# Design review: an antibody Fv against a bacterial BON domain-containing protein

Target, a bacterial BON domain-containing protein: MVDGDTGGVVTLRGNVDSMAQKDLTTEYARDVEGVTKVNNEMTVSAMNKKPAESTVVEKVGALLEAVDDASITALVKTTLRYHRSTSALKPTVETHEGIVSMQGNATTAAQKDLATKLVSDLHGVKKVVNNMTVE

Starting Fv, each chain numbered sequentially: VH: EVQLQESGAELMKPGASVKISCKATGYTSGPNIIEWIKQRPGHSLEWIGEIDIDYGSTYYNEKVKGKVTFTADASSNTAYMQLSSLTSEDSAVYYCARETLVDAYWGQGTTLTVSS VL: DIELTQSPATLSVTPGDSVSLSCRASQSVLKLLHWYQQKSHESPRLLIKYASLLVSGIPSRFSGSGSGTDFTLSINSVETEDFGVYFCQQGLEYPFTFGGGTKLDIK

Predicted complex (target, then binder):
């Protein structure tokens, strides 16, 4: 649900399945002509915030021992594959001295940006260079 | 608990087409992707491809190009695999599977027999 | 396609023996190597993910090791329920190929 006003301010309300979906909705609203500010008041399902799922990603990261470039590449590919919002991207991933580069195609700028954020938070990743093209 | 229920065994003639279903029930996190795997008698497992039930996106093993088509019905959480122009080489057990970050769930398998 | 070669093809053992099964990849799959067990007339069951992660509900007598191209599944003190075929699968690149399997038989 969208609630705009005379100042170009748009307020988004409703429920979404993930923080990624909430962020995507904000970015799309910002792209609408005449919008100067977006207030995103949407709520994220509590299930997407459950500590057990975050703990599982951290456990897999520790298991893969993401302290060298090969292990970081494996963790990046696994994280993107098993995340609902990024699983379709399928980038080429290379890691050099903790710097992760990604190439390929993304459907939206928001998906590309989400992939960068997810990878940047992974253990062992020093920097992300996202060279994916938006088509 | 996630469960995958496949359609029943099929006996088909060469040249025909068949459609196998995989209904997923239960909750798990992550993408709603169903993978398809073929196993001929006495042979290993062969990865056929995958479909995202929610978005309809597909990926096929090149070896099955032109043989296999995936479709899905998101409202019933069901994936389908159609095999066309059947030959005896298509006789196999066909599994559907769903992987998560740390687990995998498999259907019971659908036996397809193609005989003249 | 990445080829996975499993050895030996068949291994005959007595319950209580400890065994190791080998999987060799034609190119590095990093740690994205998974192990399945398939008993007669059953669907495959995931045992080990990411070379060494024991899947929930799988007995601790199963363990996995390796990275790159050489991987091992170990069963400490084989039980009668462990007989069947074991497959490795790589998860790095499409298509996600399987090895040819190792049959674990009772001696």
């Amino acid at each position: 649900m969208v609630d705009g006003d005379t100042g170009g301010v748009v307020t988004l309300r409703g429920n979404v399945d993930s923080m990624a979906q909430k962020d995507l909705t904000t970015e799309y609203a910002r792209d609408v002509e005449g919008v100067t500010k977006v207030n995103n008041e949407m709520t994220v399902s509590a299930m997407n915030k459950k500590p057990a799922e975050s703990t599982v990603v951290e456990k897999v990261g520790a298991l893969l021992e993401a302290v060298d470039d090969a292990s970081i590449t494996a963790l990046v590919k696994t994280t993107l594959r098993y995340h609902r919002s990024t699983s379709a991207l399928k980038p080429t991933v290379e890691t050099h001295e903790g710097i992760v580069s990604m190439q390929g195609n993304a459907t939206t700028a928001a998906q590309k940006d989400l992939a960068t954020k997810l990878v940047s938070d992974l253990h062992g990743v020093k920097k992300v260079v996202n060279n994916m093209t938006v088509e | 608990e996630v469960q995958l229920q496949e359609s029943g065994a099929e006996l088909m003639k060469p040249g025909a087409s068949v459609k196998i279903s995989c209904k997923a029930t239960g909750y798990t996190s992550g993408p709603n992707i169903i993978e398809w795997i073929k196993q001929r008698p006495g042979h290993s497992l062969e990865w056929i491809g995958e479909i995202d039930i929610d978005y309809g996106s597909t990926y096929y093993n090149e070896k099955v190009k032109g043989k296999v088509t995936f479709t899905a019905d998101a409202s019933s959480n069901t994936a389908y695999m159609q095999l066309s122009s059947l030959t005896s080489e298509d006789s196999a057990v066909y599994y559907c599977a769903r992987e998560t970050l740390v687990d995998a769930y498999w259907g019971q398998g659908t036996t397809l027999t193609v005989s003249s | 396609d990445i080829e996975l070669t499993q050895s030996p093809a068949t291994l005959s053992v007595t319950p209580g023996d400890s065994v190791s099964l080998s999987c060799r990849a034609s190119q590095s799959v990093l740690k994205l190597l998974h192990w399945y067990q398939q008993k007669s007339h059953e669907s495959p069951r995931l045992l080990i993910k990411y070379a060494s992660l024991l899947v929930s509900g799988i007995p601790s007598r199963f363990s996995g090791s390796g990275s790159g191209t050489d991987f091992t599944l170990s069963i400490n003190s084989v039980e009668t329920e462990d007989f069947g075929v074991y497959f490795c699968q790589q998860g790095l690149e499409y298509p996600f190929t399987f090895g040819g399997g190792t049959k674990l038989d009772i001696k």

All structures and binding effects here were predicted from modelled interfaces, and none was measured.

## Design 1

Light L32M replaced a CDR-L1 leucine that rested against target Ala74. Per the model, binding moved neither up nor down from the starting Fv, which remained the reference. The methionine reached target Leu64 and Thr78 instead, apparently trading one helix contact for others of similar value.

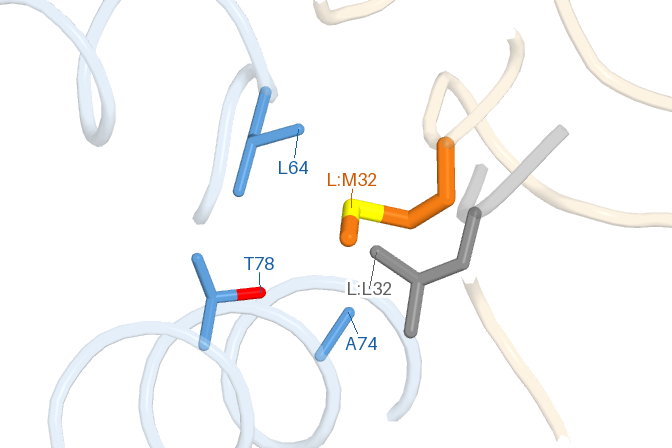
Light L32M beside target Leu64, Ala74 and Thr78, with the old side chain gray, the new one orange and target residues blue. These views use one predicted model apiece and draw its polar contacts as dashes; the text counts only contacts that most of the models share.

## Design 2

Heavy G30P/E35W came with light L32I. Heavy Gly30 had made a backbone hydrogen bond to target Arg84, heavy Glu35 had a salt bridge with target Arg81, and light Leu32 had touched target Ala74. The set was expected to leave binding as it was.

The proline lay against target Arg84, and the isoleucine added target Leu64. The tryptophan only grazed target Arg81, but heavy Glu99 formed a salt bridge with that arginine, perhaps compensating.

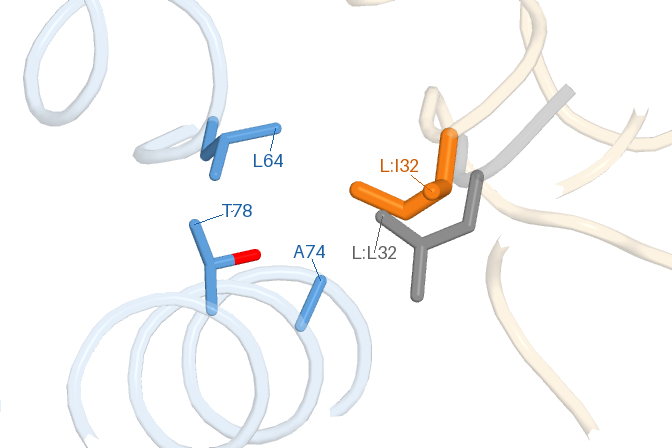
Light L32I beside target Leu64, Ala74 and Thr78.

## Design 3

Heavy E99Y replaced a CDR-H3 glutamate hydrogen-bonded to target Tyr82. Under this substitution, predicted binding was essentially unaffected. The new ring lay against target Tyr82, possibly offsetting the loss of that bond and another from light Lys49.

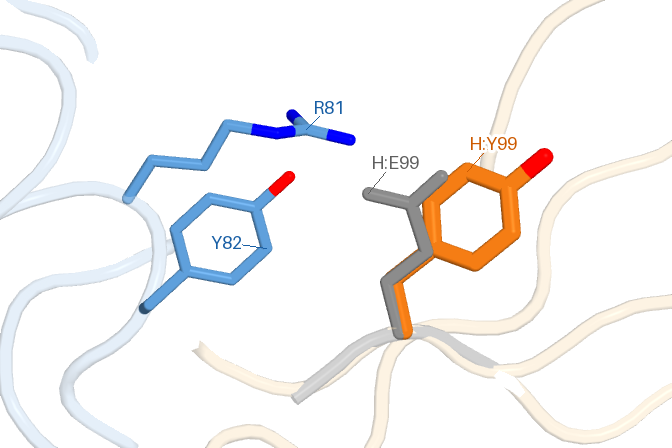
Heavy E99Y near target Arg81 and Tyr82, with the old binder laid onto the new pose.

## Design 4

Heavy G30D/D54L came with light Y50E. Heavy Gly30 and Asp54 had held target Arg84 by a backbone hydrogen bond and a salt bridge, while light Tyr50 had covered target Val60, Leu63 and Thr78. This binder was a predicted hit comparable to the reference.

The backbone bond survived, but the leucine and glutamate made only marginal contact. New contacts from heavy Ile33 and Asp52 to target Ser87 and Ala88 may have balanced the losses.

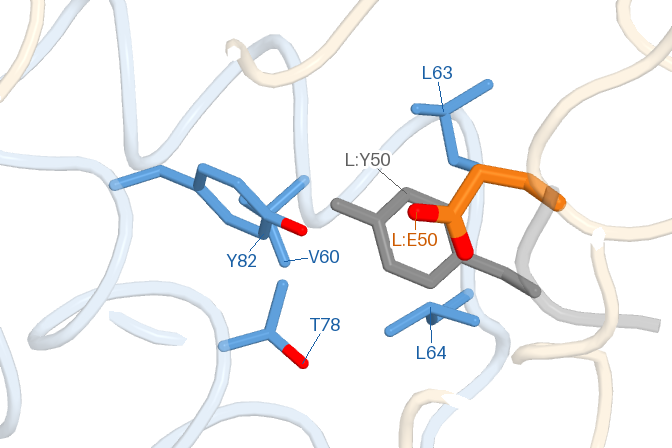
Light Y50E near target Val60, Leu63, Leu64 and Thr78.

## Design 5

Heavy L101I altered a CDR-H3 leucine set among target Val56, Val57, Val60 and Tyr82. Per the model, binding moved upward, and this design became the reference. The isoleucine gave up target Val57 and gained Thr78. Branching nearer the backbone probably fitted this largely hydrophobic helical surface better.

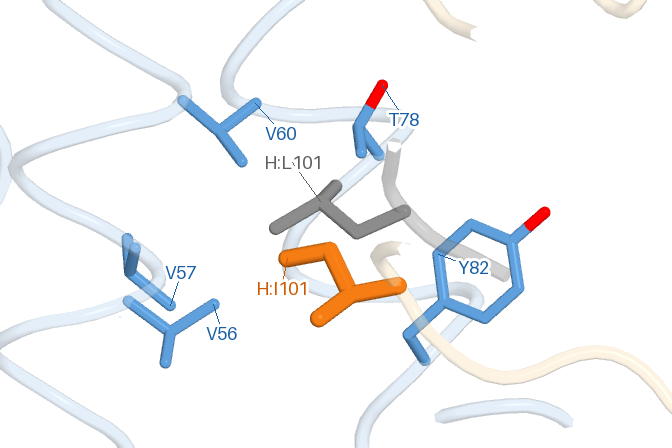
Heavy L101I among target Val56, Val57, Val60, Thr78 and Tyr82.

## Design 6

Heavy D52N neutralized a CDR-H2 aspartate that only brushed target Ser87. It was expected to leave binding about the same and was not kept. The asparagine hydrogen-bonded to target Ser87, but heavy Pro31 lost target His83 and Arg84, which may have cancelled any gain.

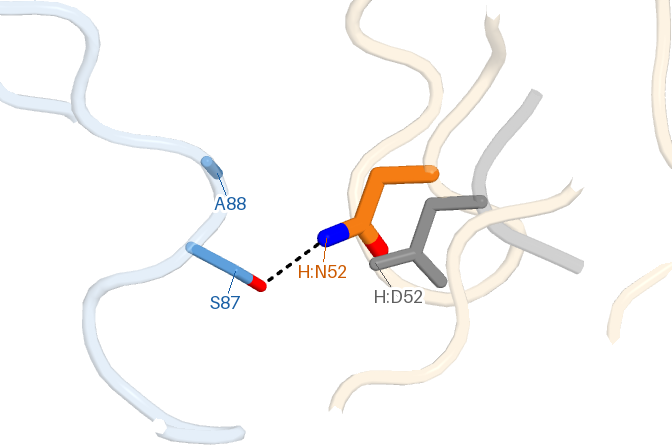
Heavy D52N beside target Ser87 and Ala88.

## Design 7

Heavy I33N/E99F/V102D spanned CDR-H1 and CDR-H3. Heavy Ile33 had skimmed target Ser87, heavy Glu99 had hydrogen-bonded to target Tyr82, and heavy Val102 had scarcely reached target Val56 and Val60. Under these substitutions, predicted binding was better, and all three entered the reference.

The pose shifted. The asparagine hydrogen-bonded to target Lys90 and the Ser87 backbone, the aspartate formed a salt bridge with target Lys59, and the phenylalanine made little contact. Replacing two loosely engaged hydrophobic residues with matched polar ones probably helped, although this design did not separate the three effects.

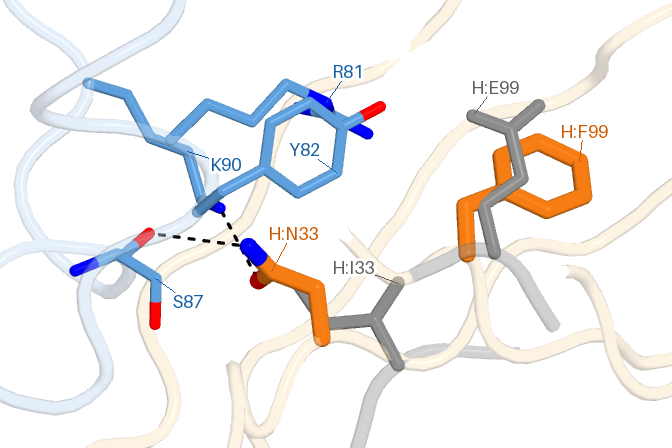
Heavy I33N/E99F with target Arg81, Tyr82, Ser87 and Lys90.

## Design 8

Heavy I101L came with light L32F. Heavy Ile101 had contacted target Lys59, Val60 and Tyr82, and light Leu32 now sat against target Leu64. The binder was a far weaker predicted hit than the reference.

The restored leucine touched target Val56 and Tyr82, and the phenylalanine spread over target Leu64, Ala74 and Thr78. Heavy Asn33 lost both hydrogen bonds. A poorer leucine fit, displacement by the ring, or both could have been responsible.

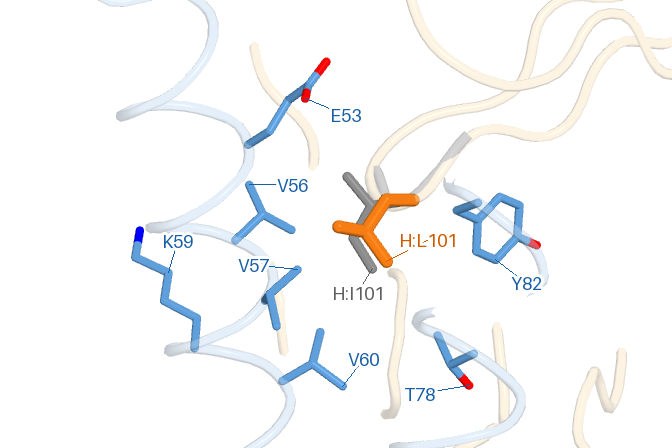
Heavy I101L near target Val56, Lys59, Val60 and Tyr82.

## Design 9

Heavy D102N changed the aspartate paired with target Lys59. Per the model, binding moved downward from the reference. The asparagine lost the salt bridge and only grazed target Val56. Because the two side chains are nearly the same size, the charge was probably what mattered.

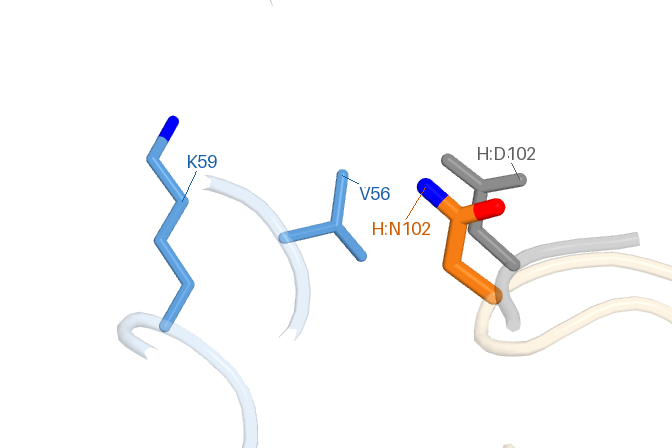
Heavy D102N beside target Val56 and Lys59.

## Design 10

Heavy G30A came with light L32Y. The glycine had lightly touched target Arg84, and the leucine had rested on target Leu64. The pair was expected to weaken binding.

The alanine remained marginal, while the tyrosine covered target Leu64, Ala74 and Thr78 and hydrogen-bonded to the Ala74 backbone. Heavy Asn33 again lost both bonds. Together with design 8, this suggested that a ring at light position 32 gained local contact at a cost elsewhere, though neither design isolated it.

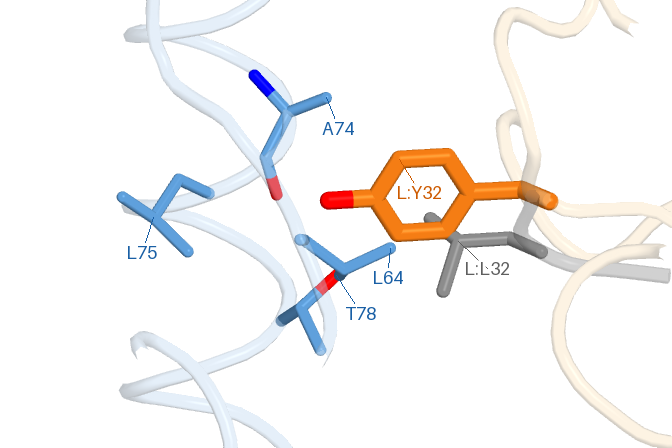
Light L32Y beside target Leu64, Ala74, Leu75 and Thr78.

## Design 11

Heavy Y55V came with light L32E. The CDR-H2 tyrosine had lain across target Ala88, Thr107 and Gln111, and the leucine against target Leu64. Under this pair, predicted binding was worse.

The valine found no stable contact, the glutamate hydrogen-bonded to target Thr78, and the heavy Asn33 bonds disappeared. Losing the ring's reach and placing a charge near a hydrophobic patch were both plausible causes.

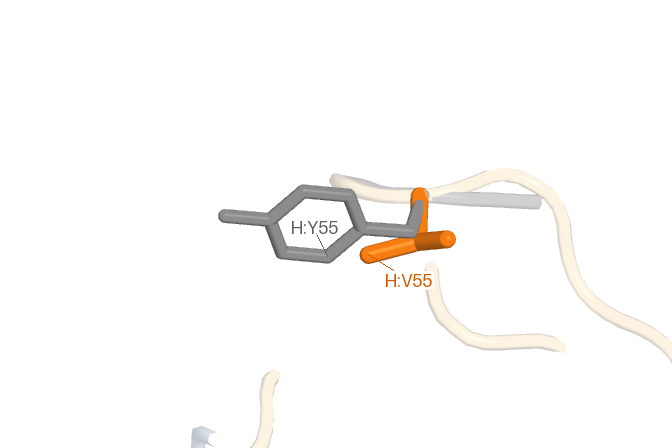
Heavy Y55V, with the old binder laid onto the new pose and no target residue close enough to draw.

## Design 12

Heavy D52N/S57A changed two CDR-H2 residues at target Ala88: the aspartate had touched it, and the serine had hydrogen-bonded to its backbone. The binder was a stronger predicted hit than the reference and replaced it.

Both new residues contacted target Ala88, and the asparagine hydrogen-bonded to target Ser87. Heavy Thr28 and Asn32 also engaged target Arg84. Since heavy D52N alone had made little difference in design 6, the gain may have come from the alanine, the pairing or the changes kept from design 7.

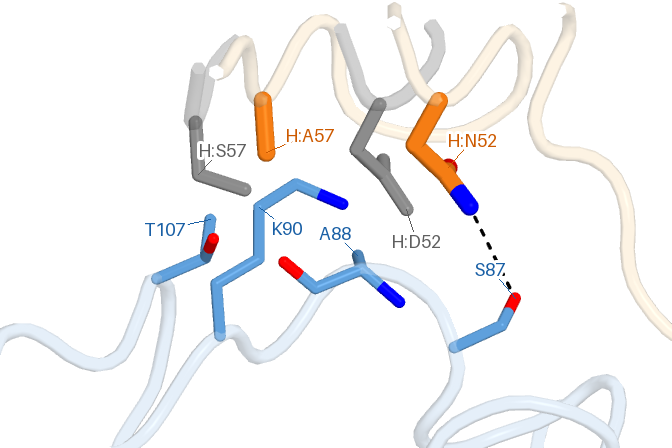
Heavy D52N/S57A with target Ser87, Ala88, Lys90 and Thr107.

## Design 13

Heavy N52K came with light Y50T. The asparagine had engaged target Ser87 and Ala88, and the CDR-L2 tyrosine had touched target Val60. Per the model, binding moved sharply downward from the reference.

In a shifted pose, the lysine touched target Ser87 without a hydrogen bond, and the threonine met target Leu63. Heavy Asn33 lost its hold on target Ser87. The long lysine may have crowded that loop, but losing the tyrosine could also have contributed.

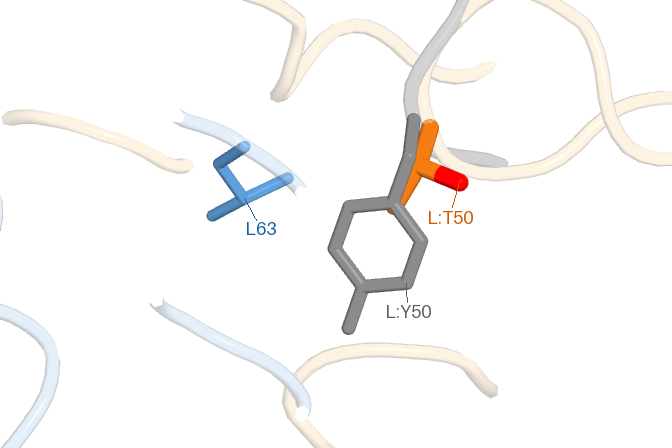
Light Y50T near target Leu63, with the old binder laid onto the new pose.

## Design 14

Heavy E50R came with light Y50E/L92I. Heavy Glu50 had formed salt bridges with target Arg81 and Lys90, and light Tyr50 had touched target Val60. Light Leu92 had contacted target Ala74 and made a backbone hydrogen bond to target Lys77. The set was expected to weaken binding greatly.

No reliable pose emerged, so contacts could not explain the result. Repulsion between the new arginine and the two basic target residues was a plausible cause, particularly as light Y50E had been tolerated in design 4.

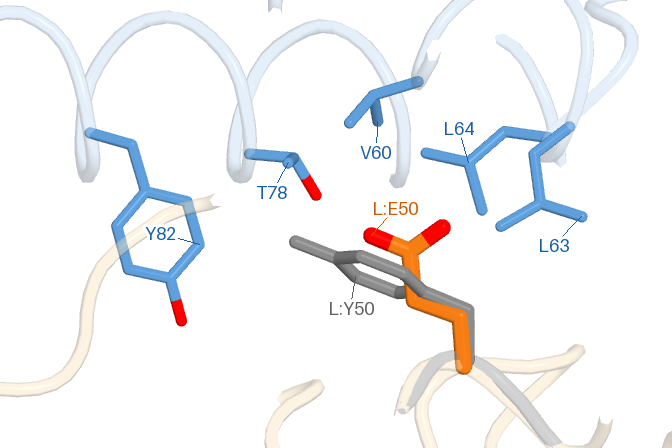
Light Y50E near target Val60, Leu63 and Thr78, with the variant laid onto the earlier design's pose.

## Design 15

Heavy E35A/Y59S replaced a glutamate paired with target Arg81 and a tyrosine lying against target Lys90. Under these substitutions, predicted binding was essentially unaffected, and the reference stood. The alanine made no stable contact, while the serine still reached target Lys90. Heavy Glu50 also paired with target Arg81, which may have made the lost salt bridge dispensable.

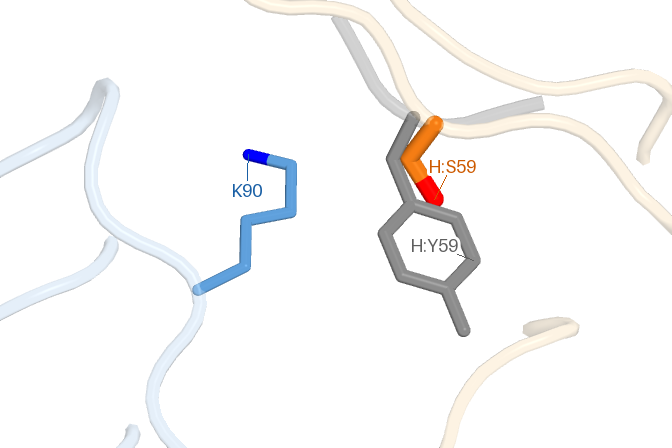
Heavy Y59S beside target Lys90.

## The final design

Design 12 was the best overall, with a confidently modelled interface and far better predicted binding than the start. It carried heavy I33N/D52N/S57A/E99F/L101I/V102D and an unchanged light chain.

Final sequence: VH: EVQLQESGAELMKPGASVKISCKATGYTSGPNNIEWIKQRPGHSLEWIGEINIDYGATYYNEKVKGKVTFTADASSNTAYMQLSSLTSEDSAVYYCARFTIDDAYWGQGTTLTVSS VL: DIELTQSPATLSVTPGDSVSLSCRASQSVLKLLHWYQQKSHESPRLLIKYASLLVSGIPSRFSGSGSGTDFTLSINSVETEDFGVYFCQQGLEYPFTFGGGTKLDIK

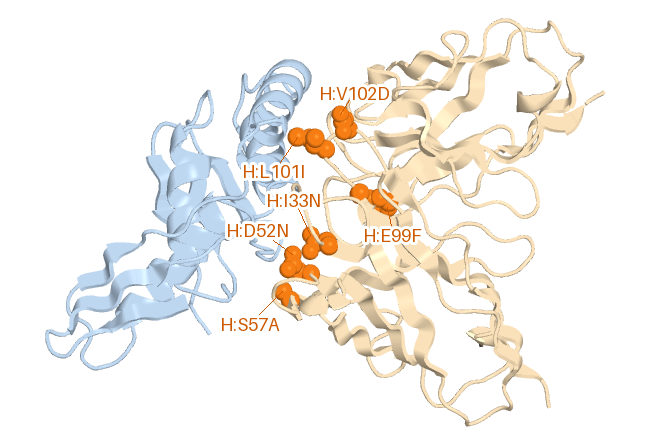
The final complex, with the target pale blue, the binder pale orange and side chains that differ from the start as orange spheres.

## What the predictions favored

At the target loop from Ser87 to Lys90, the predictions favored compact, neutral hydrogen-bonding residues, heavy Asn33 and Asn52, alongside a small heavy Ala57 and an aromatic heavy Tyr55. Most of that evidence came from combined substitutions. Acidic heavy Glu50 complemented target Arg81 and Lys90, whereas heavy Glu35 and Tyr59 appeared replaceable.

On the target helices, single substitutions supported a branched hydrophobic isoleucine at heavy position 101 and a negative charge at heavy position 102, although the salt bridge to target Lys59 was not among the final model's contacts. Light position 32 suited leucine and, in the starting background, tolerated methionine or isoleucine.

The predictions disfavored combinations that placed a ring or an acid at light position 32, put a positive charge at heavy position 50 or 52, or shortened heavy Tyr55. Extra local contacts did not rescue predicted binding in designs where heavy Asn33 lost its hydrogen bonds to the target loop.